Target, a DUF2573 domain-containing protein from Bacillaceae: MEQTTFVKQLEALLEKYAELLVGQSDEETTEKVKMYALYTHIAKTMPALAQHWNALYPDAKNEMKALMLEIKRLNEQKRQSGDSSR

Starting minibinder: NSKNDDDDDDSKRAAKLISFVIILISNLETTLEIIDRKRKARDDDDDDDDDDDDDDDLEEIIEFEEENYDDFKEILPIIKKLFKKILKAAS

All structures and binding effects described here are computed, not measured, and may be mistaken.

## Round 1

The binder receives asparagines in place of Asp7 and Asp10, aspartate in place of Glu60 and leucine in place of Ile61. Asp7 grazes target Gln3, Asp10 hydrogen-bonds to target Thr4, Glu60 pairs with target Lys65, and Ile61 lies against target Tyr39, Thr40 and Met68.

The variant is likely on par with its parent, the starting design, which is kept. The Thr4 bond is lost and the shorter Asp60 lets go of Lys65, but binder Asp57 takes over that salt bridge and Leu61 stays well packed, perhaps compensating.

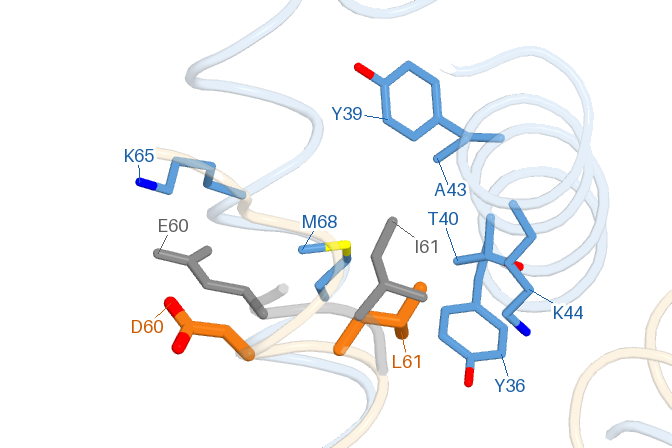
Leucine in place of Ile61 and aspartate in place of Glu60 near target Thr40, Lys65 and Met68, with old side chains gray, new ones orange and target residues blue. Dashes in these pictures mark polar contacts in a single prediction; the text goes by what most predictions agree on, which may be fewer bonds.

## Round 2

Tryptophan goes in place of Phe20, which rests on target Leu14, Lys34 and Leu38 from the binder's first helix.

The mutation appears binding-neutral in the model and is not retained. The larger ring also reaches target Met35, but small losses elsewhere, including binder Ile23's contact with target His41, may offset this.

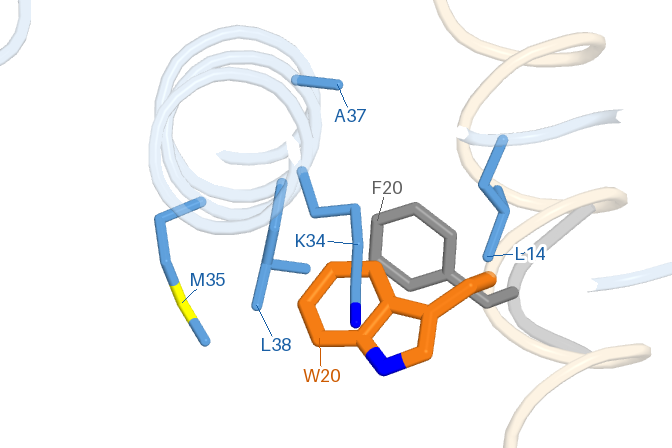
Tryptophan in place of Phe20, with target Leu14, Lys34, Met35 and Leu38.

## Round 3

Leucine goes in place of Glu59, a second-helix residue with no lasting target contact.

Predicted affinity is unaltered, and the parent stands. Leucine does not engage the target either, so its hydrophobic surface presumably has nothing to bury against.

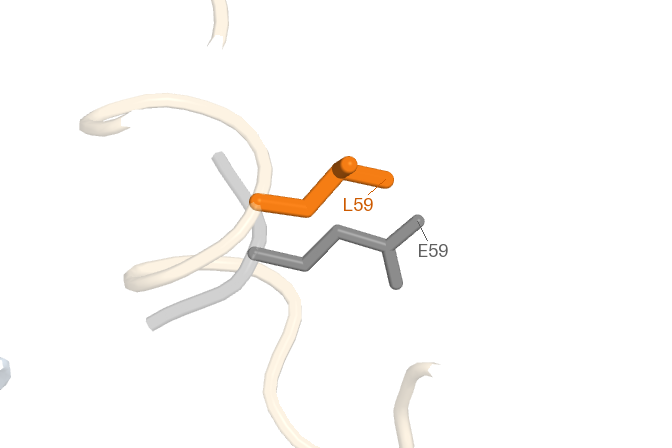
Leucine in place of Glu59, with no target residue near enough to draw.

## Round 4

The mutations are leucine in place of Ile23, tyrosine in place of Leu28, asparagine in place of Asp56 and phenylalanine in place of Ile79. Ile23 contacts target Leu38 and His41, Leu28 and Ile79 both meet target Tyr17, and Ile79 also touches target Leu13. Asp56 has no steady partner.

Our calculations indicate that the set disfavors complex formation, so it is dropped. The new residues keep the old contacts, and Tyr28 adds a hydrogen bond to Tyr17. Some hydrogen bonds disappear elsewhere, but the contacts do not clearly explain the decline.

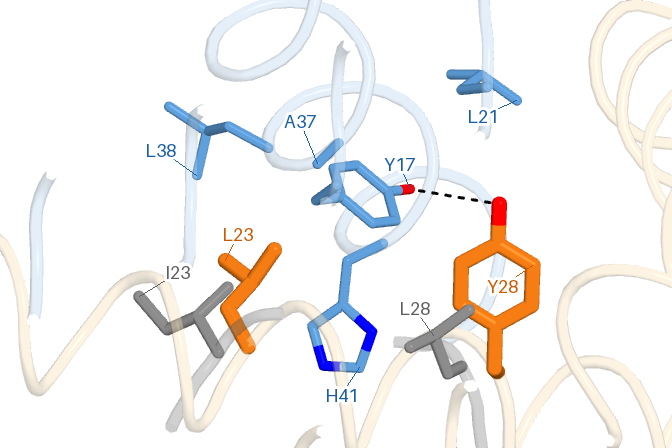
Leucine in place of Ile23 and tyrosine in place of Leu28, with target Tyr17, Leu38 and His41.

## Round 5

This round puts threonine in place of Ile18, glutamine in place of Phe64, isoleucine in place of Asp71 and glycine in place of Ile79. On the target, Ile18 covers Phe6, Phe64 covers Tyr36, Ile71 and Lys72, and Ile79 covers Leu13 and Tyr17. Binder Asp71 bonds to target Asn75 and Lys78.

The result is likely a poorer binder and is discarded. Gln64 retains only Lys72, and the other new residues scarcely reach the target. Lost hydrophobic burial and lost polar bonds could both contribute, as could glycine's tendency to destabilize helices.

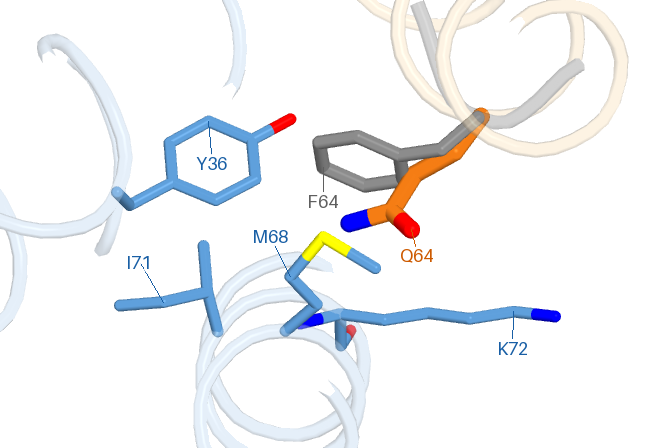
Glutamine in place of Phe64, with target Tyr36, Ile71 and Lys72.

## Round 6

The binder takes alanine in place of Ser26, isoleucine in place of Leu58 and glutamate in place of Leu82. Ser26 skims target His41, Leu58 leans on target Lys44, and Leu82 contacts target Leu13 and Lys16.

The modelled effect on binding seems neutral, leaving the parent unchanged. Ile58 shifts to target Ala43, while Glu82 keeps Leu13 and forms a salt bridge with Lys16. Glutamate's methylene groups may supply some of leucine's packing.

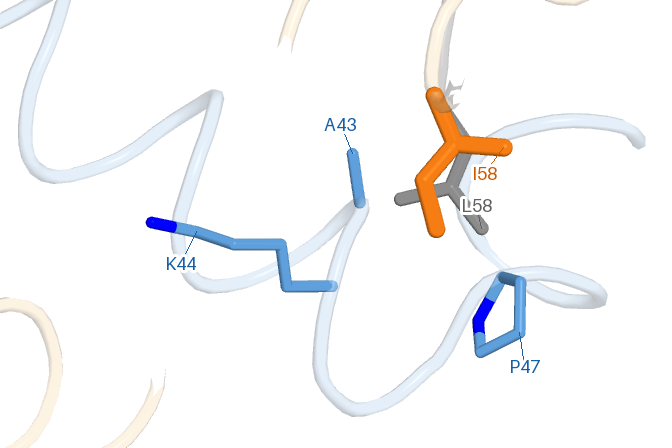
Isoleucine in place of Leu58, with target Ala43, Lys44 and Pro47.

## Round 7

Phenylalanine goes in place of Ile18, valine in place of Glu65 and leucine in place of Ile86. Both isoleucines touch target Phe6, and Ile86 also meets target Gln9, Leu10 and Leu13. Glu65 hydrogen-bonds to target Tyr36 and pairs with target Lys44.

Predicted affinity is severely compromised, and the variant is set aside. No reliable bound arrangement emerges, so new contacts cannot be assigned. Valine cannot make glutamate's polar bonds, and the other mutations might crowd Phe6, but neither explanation is tested separately.

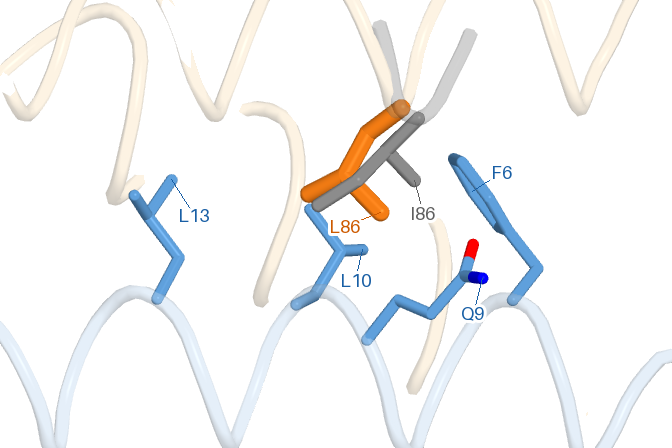
Leucine in place of Ile86, with target Phe6, Gln9, Leu10 and Leu13.

## Round 8

The mutations are tyrosine in place of Phe20, serine in place of Asn27, glutamine in place of Glu67 and threonine in place of Ile86. Asn27 hydrogen-bonds to target Thr40, Lys44 and the Ala37 backbone, and Glu67 pairs with target Lys72. Phe20 and Ile86 sit on the target's Leu14 and Phe6 patches, respectively.

The calculations indicate less favorable complex formation, and the parent is kept. Ser27 bonds to target His41 and Lys44 but gives up Ala37 and Thr40. Tyr20 loses target Leu38, Thr86 loses target Gln9 and Leu13, and Gln67 has no salt bridge. These losses may add up.

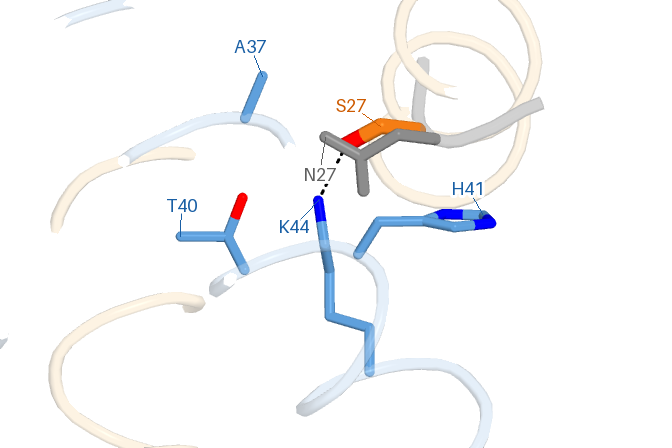
Serine in place of Asn27, with target Ala37, Thr40, His41 and Lys44.

## Round 9

Tryptophan in place of Phe20 returns, with isoleucine in place of Leu24 and glutamate in place of Asp71. Phe20 contacts target Leu14, Lys34 and Leu38, Leu24 contacts target Tyr17, and Asp71 bonds to target Asn75 and Lys78.

This is likely a better binder, and it becomes the parent. Trp20 again adds target Met35, while Ile24 and Glu71 preserve their predecessors' contacts. Since tryptophan alone was neutral, the gain presumably involves the other mutations or their combination with it, perhaps through a subtly better fit.

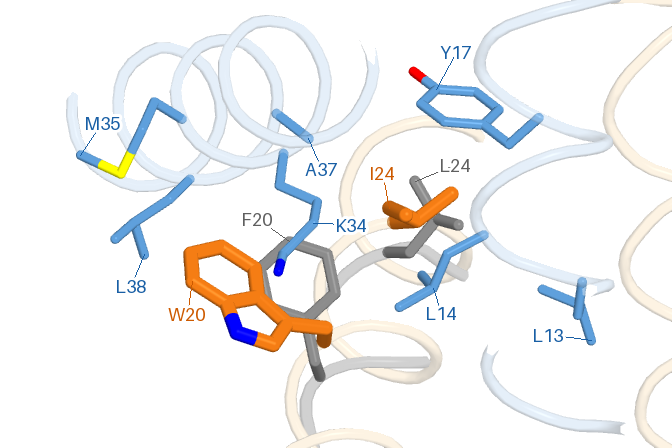
Tryptophan in place of Phe20 and isoleucine in place of Leu24, with target Leu14, Tyr17, Met35 and Leu38.

## Round 10

The new parent receives threonine in place of Ser26, methionine in place of Leu28, valine in place of Ile75 and leucine in place of Ile79. Ser26 touches target His41, and the others all meet target Tyr17. Ile75 also covers target Leu20 and Leu21, and Ile79 target Leu13.

In the model these mutations seem to hurt binding, and none is kept. Thr26 and Met28 hold their contacts, but Val75 retains only Leu20 and Leu79 only Leu13. Looser packing around Tyr17 is a plausible cause.

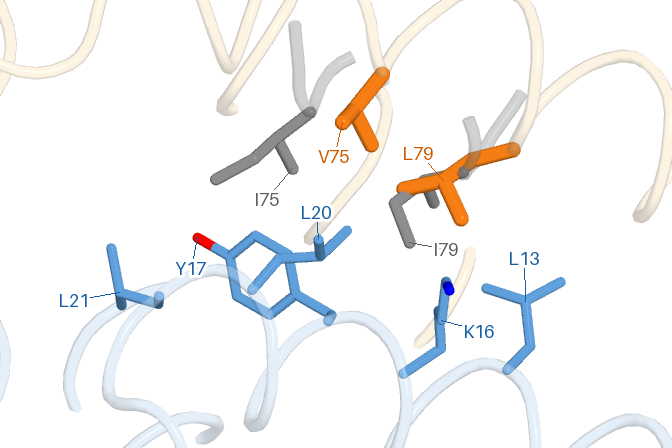
Leucine in place of Ile79 and valine in place of Ile75, with target Leu13, Tyr17, Leu20 and Leu21.

## Round 11

Tryptophan goes in place of Arg13, which forms a salt bridge from the first helix to target Glu11.

Computed affinity stays in the same class, so arginine remains. Trp13 hydrogen-bonds to Glu11 and lies against target Val7, apparently an even exchange for the charge pair.

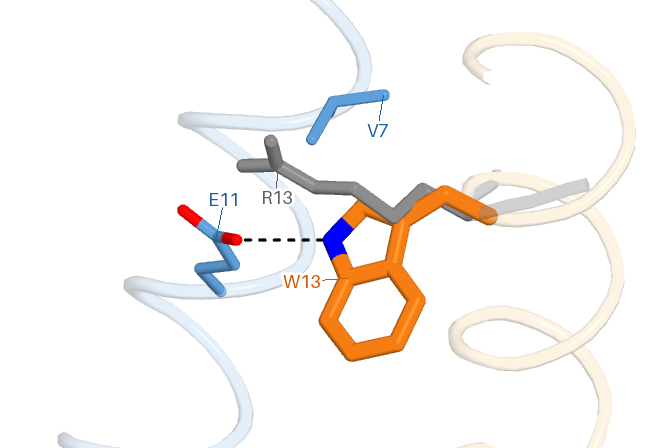
Tryptophan in place of Arg13, with target Val7 and Glu11.

## Round 12

This round puts arginine in place of Glu60, valine in place of Ile75, glutamate in place of Leu82 and phenylalanine in place of Leu87. Glu60 lies at the fringe of target Lys65 and Met68. Ile75 covers target Tyr17, Leu20 and Leu21, Leu82 meets target Leu13 and Lys16, and Leu87 meets target Phe6.

Our calculations indicate that the combination disfavors the complex, and it is dropped. Phe87 keeps Phe6, but Glu82 loses Lys16, Val75 again loses Leu21, and Arg60 brings a positive charge close to Lys65. Repulsion and reduced packing may both matter.

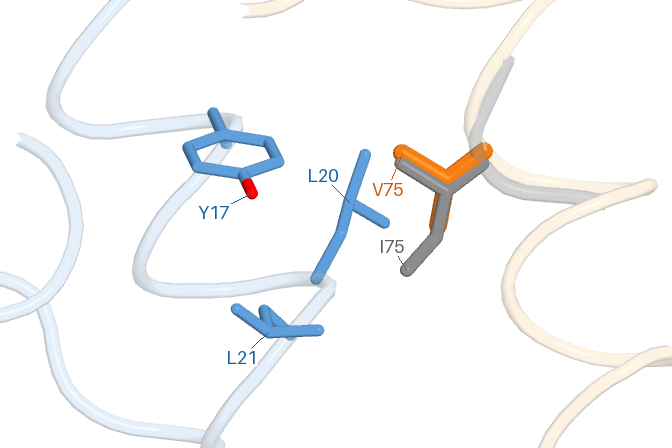
Valine in place of Ile75, with target Tyr17, Leu20 and Leu21.

## Round 13

Tryptophan goes in place of Phe64, which sits on the second helix against target Tyr36, Ile71, Lys72 and Asn75.

The mutant is likely a better binder and is carried forward. Trp64 keeps most of this packing and adds a hydrogen bond to Asn75, while binder Glu60 gains a salt bridge to Lys72. The indole probably suits this partly polar site because it combines a broad ring with a hydrogen-bond donor.

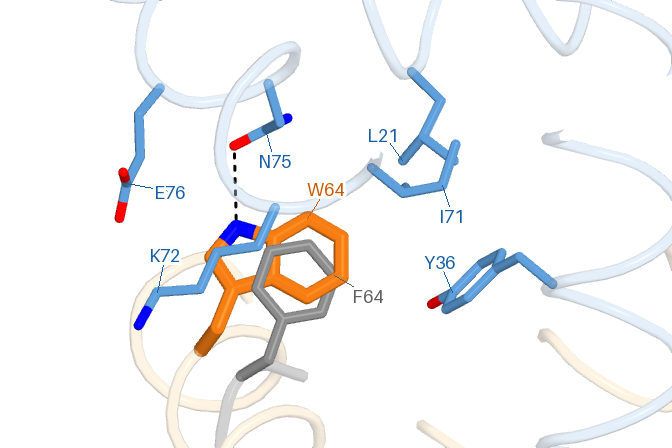
Tryptophan in place of Phe64, with target Tyr36, Ile71, Lys72 and Asn75.

## Round 14

The mutations are serine in place of Asn4, asparagine in place of Leu17 and glutamate in place of Leu82. Asn4 lies in a loop without steady contacts, Leu17 rests on target Val7, Leu10 and Glu11, and Leu82 on target Leu13.

The set seems neutral for predicted binding and is not adopted. Asn17 keeps Leu10 and hydrogen-bonds to the Val7 backbone, possibly making up for lost packing. Glu82 still touches Leu13.

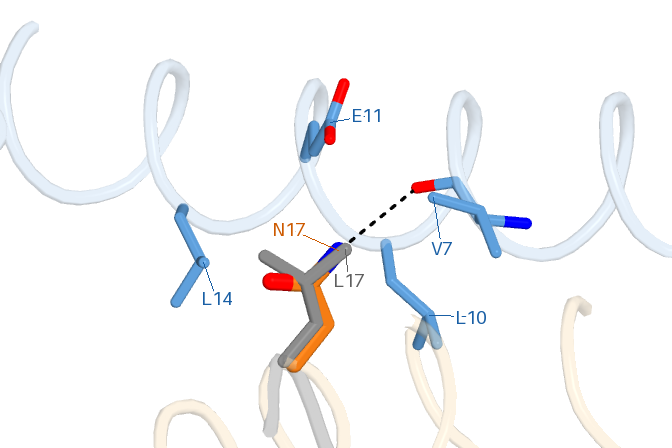
Asparagine in place of Leu17, with target Val7, Leu10 and Glu11.

## Round 15

The binder takes arginine in place of Ile61, tyrosine in place of Ile78 and valine in place of Leu82. The original residues contact target Met68, Leu20 and Leu13, respectively.

Predicted affinity is compromised, so the parent stays. Those contacts survive and Tyr78 adds target Lys16, but Arg61 sits near the like charge of target Lys44, which binder Ile62 no longer touches. Repulsion is a reasonable suspect, though it is not isolated here.

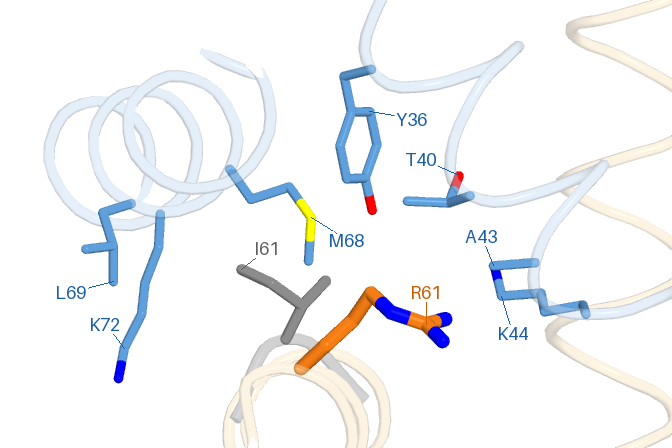
Arginine in place of Ile61, with target Thr40, Lys44 and Met68.

## Round 16

Proline goes in place of Asp8, tyrosine in place of Lys16, leucine in place of Asp54 and lysine in place of Pro77. Of the original residues, only Asp54, in the loop between the helices, reaches the target, brushing Gln51.

Our calculations indicate that these mutations favor complex formation, and all are kept. Leu54 settles on target Pro47 and Tyr16 grazes target Lys34, while Pro8 and Lys77 stay clear. Binder Asp57 and Glu71 gain salt bridges to target Lys61 and Arg79, respectively. The new hydrophobic contact may help, as may removing a proline from within the second helix, but their shares cannot be separated.

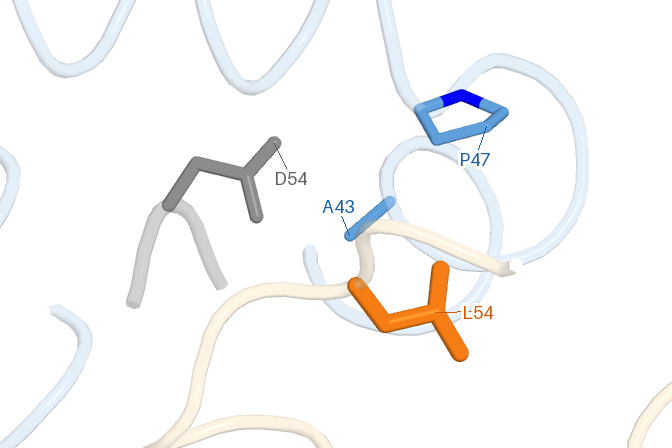
Leucine in place of Asp54 near target Ala43 and Pro47, with the old binder laid onto the new pose.

## The resulting design

The best design combines the mutations of rounds 9, 13 and 16. It is predicted to bind far better than the starting design, with a confidently modelled interface.

Final sequence: NSKNDDDPDDSKRAAYLISWVIIIISNLETTLEIIDRKRKARDDDDDDDDDDDLDDDLEEIIEWEEENYDEFKEILKIIKKLFKKILKAAS

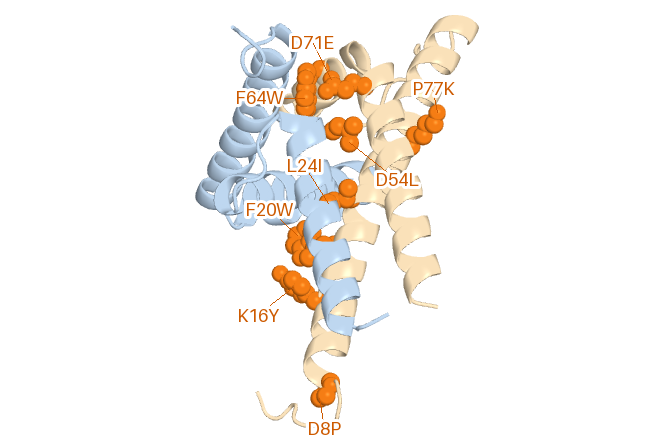
The final complex, with the target pale blue, the binder pale orange and side chains that differ from the start as orange spheres.

## What the predictions favor

The predictions favor two helices laying hydrophobic side chains along target Phe6, Leu10, Leu13, Leu14, Tyr17, Leu20 and Leu21. Binder Ile18, Val21, Ile24, Ile75, Ile79, Phe83 and Ile86 carry much of this packing. Every variant altering Ile18, Ile75, Ile79 or Ile86 is predicted to bind worse, although always alongside other mutations, so even conservative swaps there deserve caution.

Large aromatics suit binder positions 20 and 64. Phenylalanine and tryptophan both serve at 20, beside target Leu38, while tryptophan at 64, bonding to target Asn75, gives the only predicted gain traceable to a single mutation. Leucine at 54 offers a further nonpolar contact with target Pro47.

The favored polar contacts are binder Asn27 with target Thr40 and His41, binder Glu65 with target Tyr36 and Lys44, and acidic residues at binder positions 57, 60 and 71 facing the target's lysines and Arg79. Binder positions 13, 17, 59 and 82 appear more tolerant. The predictions argue against arginine at 60 or 61, near target Lys65 and Lys44, and against shrinking the hydrophobic side chains that cover target Tyr17 and Leu21.